User: The target is a bacterial helix-turn-helix domain-containing protein, and the binder is a nanobody.

Target: MKRKMDDERLTYTIEECARLLGIGRNMAYERAKTGEIPVLKIGKRFLVPKRALDKLLEEGKPVASGGP

Starting design: QVQLVESGGGSVQAGGSLRLSCAASGYTSSIKAMGWFRQAPGKEREGVAALMIAWDFAYYADSVKGRFTVSLDNAKNTVYLQMNSLKPEDTALYYCAASTSQVIGVDDAGEWDYWGQGTQVTVSA

Structure prediction before any mutation:
């Protein structure tokens, strides 16, 4: 059974974002709270805009106090 | 304290275009997002578009995607809503909103901190 690819979505979940960054889910959520990771909320879902995350990774990022 | 003032509303025939403006003043450095909501008579206020300022990312409701564009002029602290291919169902009171939260509830009016007084958009068949 193949996982369904959502190539049309413009967002990642927090878990997907954590995996892409190589960090834990809790750390990804904490960084979202501090504004180090972009997140929006639709209903009760928390989503990370793909283009915003890509922009973060391409521009380099100031290391805020939230990163171990 | 942030104040928001909308302008640009009016009446237009279906298929027409309007451009709304929302000028922000006061402590605008605290604003993390600006967006547009609308409310038609007898309906609940609904999210239309939002801009996450730090990330230059725009969200659109499905009902307006491809027809509406949100943008920001940082020098004037003004957000715009360009509305093209307008339909009678777009008729509503349009509100500008601003949020200071790092987490942006794009479809939840109760999570936005500052609001304008609204500008009426009327689209005739």
């Amino acid at each position: 059974m193949k996982r369904k690819m959502d190539d049309e979505r413009l967002t990642y979940t927090i878990e997907e974002c954590a995996r892409l960054l190589g960090i834990g889910r809790n750390m990804a959520y904490e960084r979202a709270k501090t504004g180090e990771i972009p997140v929006l909320k639709i209903g009760k879902r928390f989503l990370v805009p793909k283009r915003a995350l890509d922009k973060l990774l391409e521009e380099g990022k100031p290391v805020a106090s939230g990163g171990p | 304290q942030v104040q928001l003032v909308e302008s640009g509303g009016g009446s237009v025939q279906a298929g027409g275009s309007l451009r709304l403006s929302c000028a922000a003043s006061g402590y605008t450095s605290s604003i993390k997002a600006m967006g547009w909501f609308r409310q038609a008579p007898g309906k609940e206020r609904e999210g239309v578009a939002a801009l996450m300022i730090a990330w230059d990312f725009a969200y659109y409701a499905d009902s307006v995607k491809g027809r509406f564009t949100v943008s920001l002029d940082n020098a004037k602290n003004t957000v715009y809503l360009q509305m093209n291919s307008l339909k009678p169902e777009d008729t509503a009171l349009y509100y500008c909103a601003a949020s200071t939260s790092q987490v942006i509830g794009v479809d939840d009016a109760g999570e936005w901190d500052y609001w304008g007084q609204g500008t009426q958009v009327t689209v005739s068949a």

How does the nanobody sit?

Reply: Its CDR2 loop covers the target's surface around Pro38, Leu40 and Ala52, while CDR3 runs alongside the target strand carrying Lys41 and Ile42. Numbering is sequential along each chain, without an antibody scheme. All structures and binding outcomes here are computed rather than measured.

User: The first step is G105Y/V106P in CDR3. Gly105 grazes target Lys41, and Val106 hydrogen-bonds with it, backbone to backbone.

Reply: Predicted binding is reduced, so the start remains the working design. No reliable pose emerges. Proline lacks the amide hydrogen used in strand pairing, and tyrosine may crowd the strand, so either could be responsible.

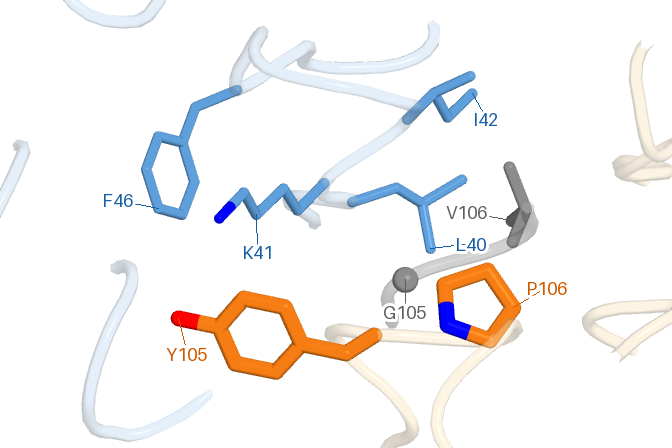
G105Y/V106P near target Leu40, Lys41, Ile42 and Phe46, with old side chains gray, new ones orange and target residues blue. Each close-up shows one of several predicted models, with close polar atoms joined by dashes; some don't hold up in repeat predictions, and the text doesn't count them.

User: What about F57Y/V103I? Phe57 rests against target Leu40, Pro49 and Ala52, and Val103 against target Val39 and Phe46.

Reply: Predicted binding is improved, and this becomes the working design. Tyr57 keeps target Leu40 and Pro49. Ile103 additionally reaches target Ala32 and Lys33, and binder Ile104 gains a backbone hydrogen bond with target Val39. Isoleucine's extra carbon probably fills the hydrophobic pocket better, though the swaps share the credit.

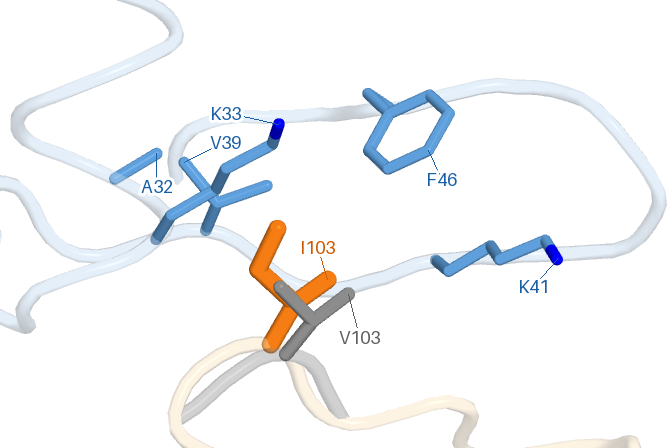
V103I among target Ala32, Lys33, Val39 and Phe46.

User: And D56N/D107F? Asp56 brushes target Lys55, while Asp107 touches target Ile42 and hydrogen-bonds to the Gly43 backbone.

Reply: Predicted affinity is far lower, and the pose is uncertain. Phenylalanine's side chain cannot hydrogen-bond as aspartate's does, and both swaps remove negative charge near a lysine-bearing surface, which may weaken attraction.

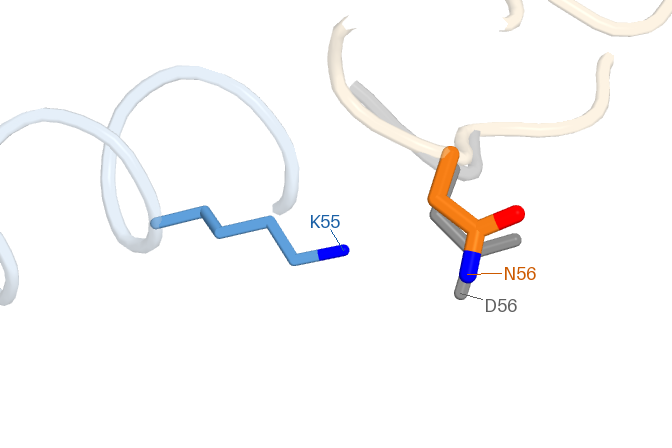
D56N beside target Lys55, overlaid on the earlier design's pose.

User: Now W55I/Y57P. Trp55 spans target Glu36, Ile37, Pro38, Ala52 and Leu56, and Tyr57 meets target Leu40 and Pro49.

Reply: This comes out far behind in the prediction, with no dependable placement. Losing both aromatic rings probably strips away much of CDR2's buried surface, and proline may distort the loop.

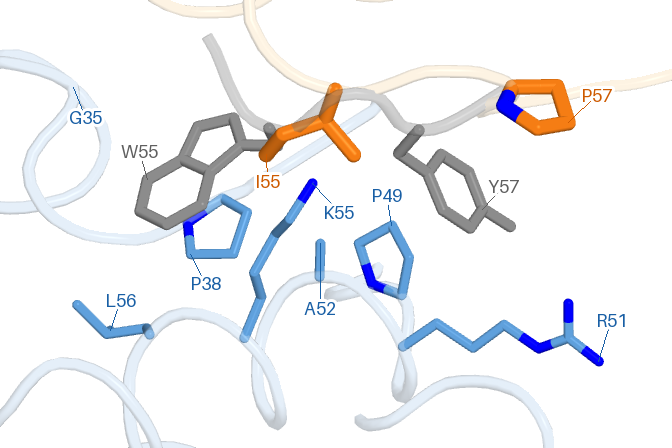
W55I/Y57P overlaid on the earlier pose, near target Pro38, Pro49, Ala52 and Leu56.

User: How does G105I/D107K do? Gly105 skims target Lys41, and Asp107 contacts target Ile42 and Gly43.

Reply: Predicted binding is much weaker, and the complex cannot be modelled with confidence. Lysine replaces a hydrogen-bond acceptor with a positive charge near target Lys41, while isoleucine may be too bulky beside the strand.

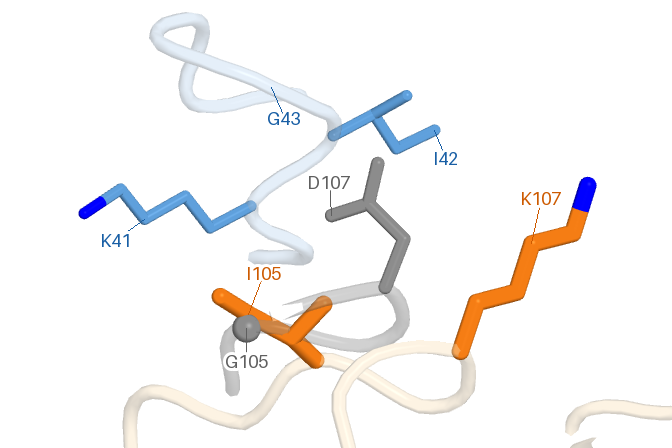
G105I/D107K near target Lys41, Ile42 and Gly43.

User: Take A54R/Q102A. Ala54 has no consistent target contact, and Gln102 lies against target Lys33, Thr34 and Gly35.

Reply: It is predicted to bind more tightly and becomes the working design. Arg54 forms a salt bridge with target Glu59 and a hydrogen bond to the target's Gly35 backbone. Ala102 makes only glancing contact, and binder Tyr59 picks up target Leu40. Arginine's reach and charge plausibly drive the gain, although the swaps are not separated.

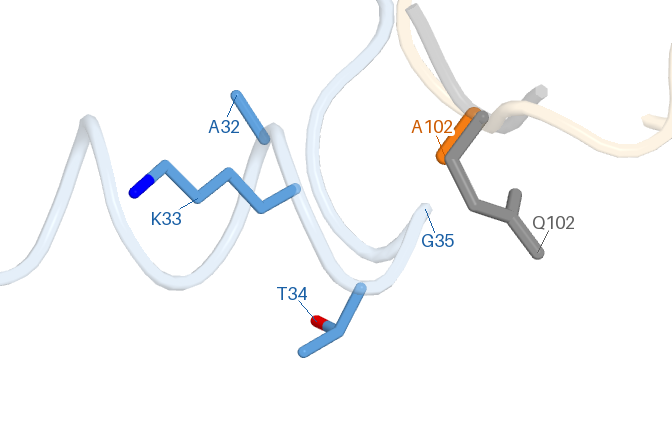
Q102A beside target Ala32, Lys33, Thr34 and Gly35.

User: Next is Y57Q/I103R. Tyr57 now touches target Pro49, Arg51 and Ala52, and Ile103 sits among target Ala32, Lys33, Val39 and Phe46.

Reply: Predicted affinity is much lower. Gln57 loses target Arg51, and Arg103 loses target Lys33. Binder Trp55 and Tyr59 also slip from target Ile37 and Leu40, respectively. A charge probably sits poorly in the largely nonpolar pocket, and glutamine offers no flat ring.

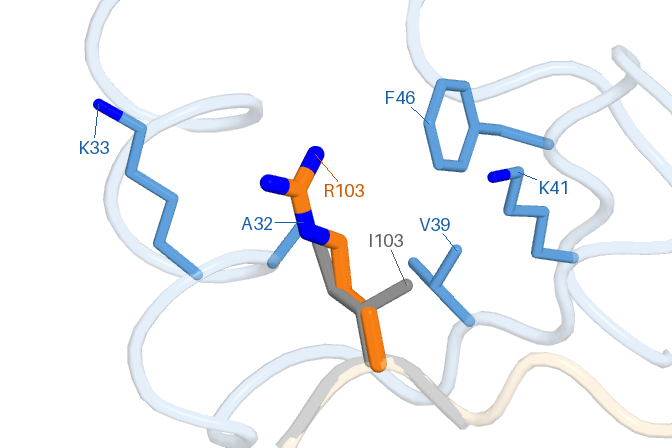
I103R among target Ala32, Lys33, Val39 and Phe46.

User: What does D56Y/I104R do? Asp56 lightly touches target Lys55, and Ile104 pairs its backbone with target Val39 and Lys41.

Reply: Predicted binding is greatly reduced, leaving no trustworthy pose. Arginine could make the same backbone bonds in principle, so contacts alone don't explain this. The more positive binder may be repelled by the target's lysines.

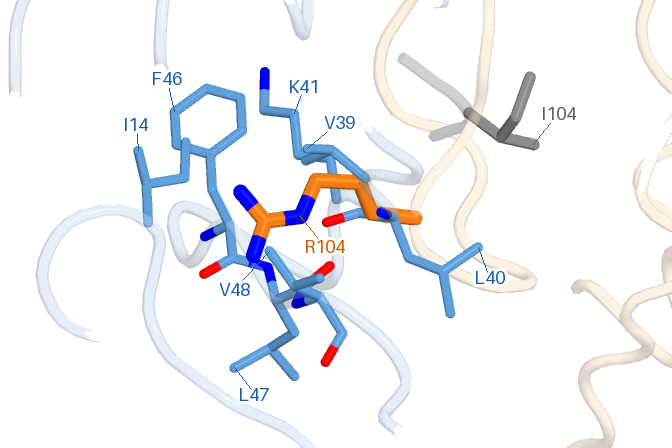
I104R overlaid on the earlier pose, near target Val39, Leu40, Lys41 and Phe46.

User: And Y57D/I104M? Tyr57 covers target Pro49, Arg51 and Ala52, and Ile104 bonds to the backbone of target Val39 and Lys41.

Reply: This comes out behind in the prediction. Met104 preserves the pairing and adds target Leu40, but Asp57 retains only target Ala52. In the binder's CDR2, Met52 gains target Pro49, and Trp55 trades target Glu36 and Ile37 for Lys55. The missing ring seems the likelier cost.

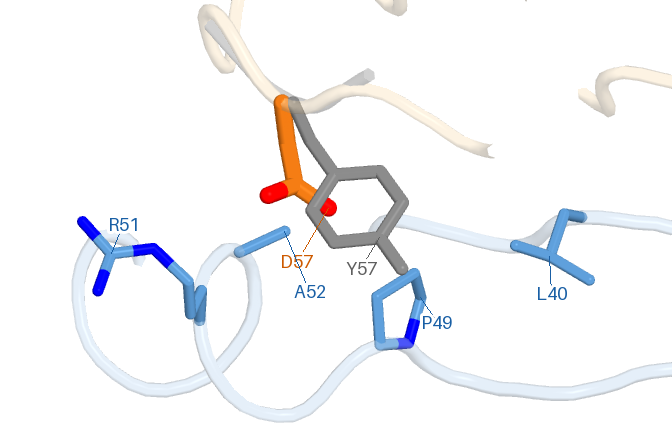
Y57D near target Leu40, Pro49, Arg51 and Ala52.

User: Consider R54G/Y57F. Arg54 links to target Gly35 and Glu59, and Tyr57 leans on target Pro49, Arg51 and Ala52.

Reply: Predicted binding is weaker. Gly54 merely brushes target Lys55, and Phe57 meets target Leu40 and Pro49. Binder Trp55 loses target Glu36 and Ile37, and binder Tyr59 loses Leu40. Arginine's polar bonds may have been holding CDR2 in place, though tyrosine's hydroxyl could matter too.

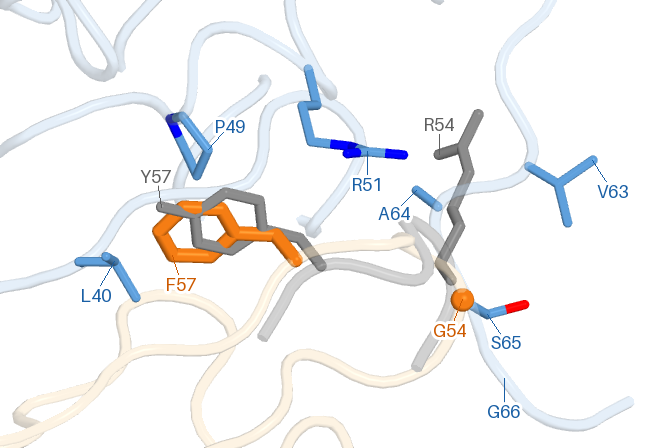
R54G/Y57F with target Leu40, Pro49, Arg51 and Val63 through Gly66.

User: What of R54A/I103T? Arg54 bonds to target Gly35 and Glu59, and Ile103 occupies the pocket by target Val39 and Phe46.

Reply: It is predicted to bind far more weakly. Ala54 and binder Trp55 pick up target Pro62, but the salt bridge is gone, and Thr103 keeps only target Phe46. Threonine is roughly the size of the original valine, so its polarity may be the problem there.

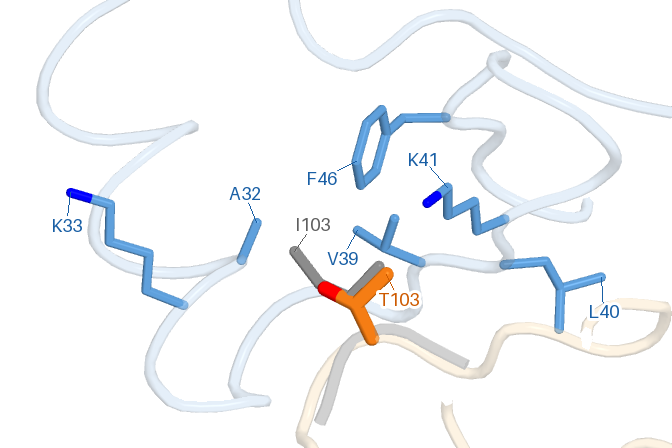
I103T among target Ala32, Lys33, Val39 and Phe46.

User: Then R54Q/Y57L, replacing the arginine at target Gly35 and Glu59 and the ring over target Pro49, Arg51 and Ala52?

Reply: Predicted affinity is far lower. Gln54 just grazes target Gly35 and Lys61, and Leu57 holds only target Pro49. Neutral glutamine cannot form the salt bridge, and leucine's result suggests that position 57 needs a ring's breadth as well as hydrophobicity.

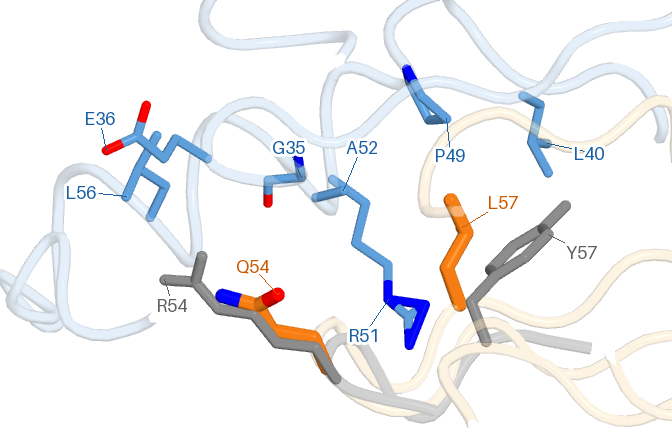
R54Q/Y57L near target Gly35, Glu36, Pro49, Arg51 and Ala52.

User: How about Y57R/I103T? Tyr57 lies by target Pro49, Arg51 and Ala52, and Ile103 by target Ala32, Lys33, Val39 and Phe46.

Reply: The pair comes out far behind in the prediction, without a settled pose. Arg57 may repel target Arg51, while threonine again brings a hydroxyl to the hydrophobic pocket.

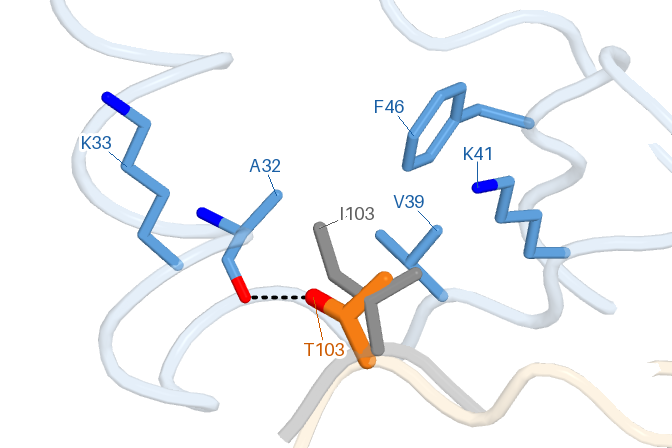
I103T beside target Ala32, Lys33, Val39 and Phe46.

User: And R54L/I103F? Arg54 engages target Gly35 and Glu59, and Ile103 nestles against target Val39 and Phe46.

Reply: Predicted binding is sharply reduced, and the placement is unreliable. Leucine cannot reproduce arginine's polar bonds, and phenylalanine may be too large for the pocket.

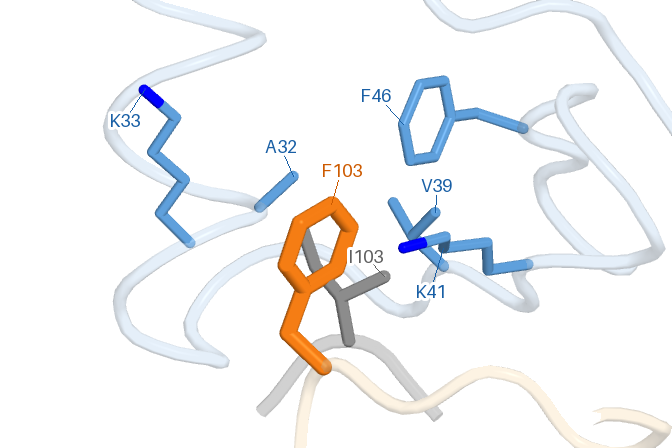
I103F among target Ala32, Lys33, Val39 and Phe46.

User: What happens with S99T/G105A? Ser99 has no lasting target contact, and Gly105 grazes target Lys41.

Reply: Predicted binding is stronger, making this the working design. The contacts don't explain why: Thr99 still has no regular partner, Ala105 still only brushes target Lys41, and binder Glu111 loses its salt bridge to that lysine. The added methyl groups might stiffen CDR3 in its bound shape.

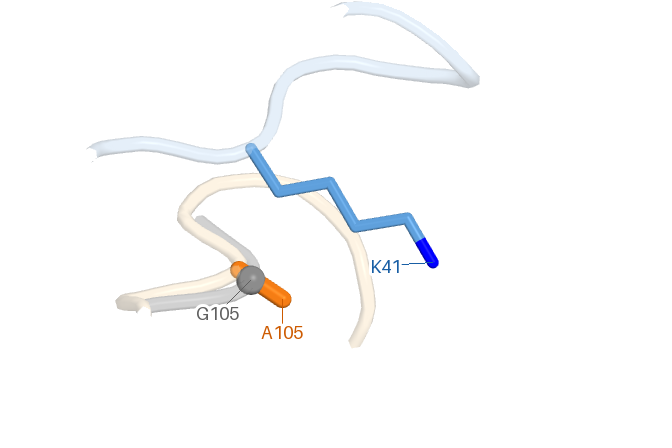
G105A beside target Lys41.

User: Now R54L/W55L. Arg54 bonds to target Gly35 and Glu59, and Trp55 covers target Glu36, Ile37, Pro38, Ala52 and Leu56.

Reply: Predicted affinity is much lower. Leu54 finds no stable partner, and Leu55 keeps only target Pro38, adding a backbone hydrogen bond to target Lys55. Binder Met52 loses target Val39, while binder Ala105 and Val106 settle against target Lys41 and Leu40. Those gains apparently cannot replace the salt bridge and tryptophan's broad face.

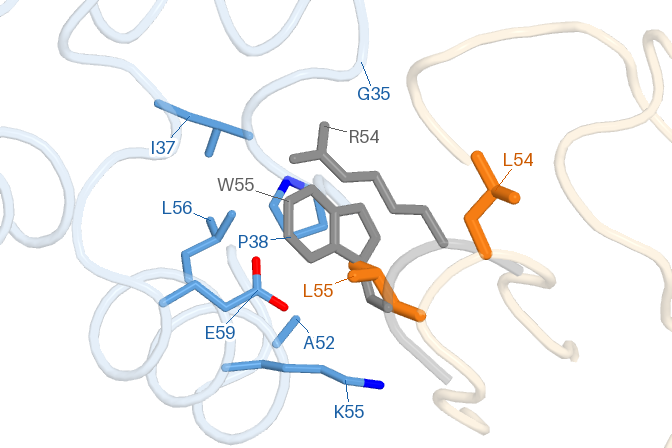
R54L/W55L near target Gly35, Pro38, Lys55, Leu56 and Glu59.

User: Which design is best overall?

Reply: The one carrying A54R/F57Y/S99T/Q102A/V103I/G105A. Its predicted binding is far stronger than the start's, and its interface is modelled confidently.

Final design: QVQLVESGGGSVQAGGSLRLSCAASGYTSSIKAMGWFRQAPGKEREGVAALMIRWDYAYYADSVKGRFTVSLDNAKNTVYLQMNSLKPEDTALYYCAATTSAIIAVDDAGEWDYWGQGTQVTVSA

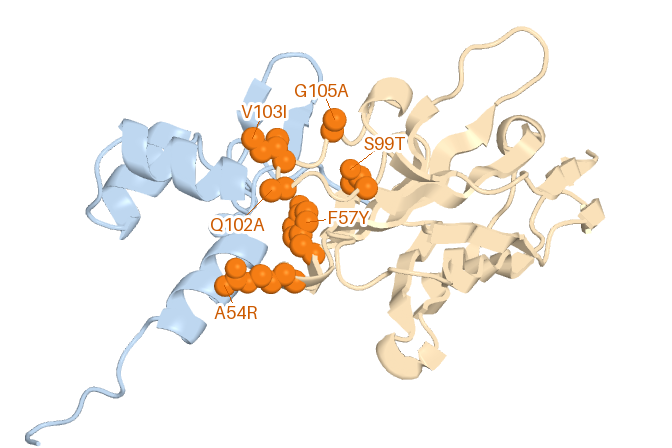
The whole final complex, with the target pale blue, the binder pale orange and side chains that differ from the start as orange spheres.

User: What does this target want from a binder?

Reply: Every step changes a pair of residues, so individual preferences are inferences. In CDR2, the predictions favor arginine at 54 to reach target Glu59 and Gly35, tryptophan at 55 across target Pro38 and Leu56, and an aromatic ring, preferably tyrosine, at 57 over target Pro49. Binder Met52 and Tyr59, never varied, cover target Leu40.

In CDR3, they favor isoleucine at 103 against target Val39 and Phe46, backbone pairing from 104 and 106 to the target's Val39 and Lys41, a small residue at 105, and aspartate at 107 for target Gly43. They disfavor losing the arginine or the CDR2 rings, polar or oversized residues at 103, bulk at 105, proline at 106, and positive charge at 57, 104 or 107.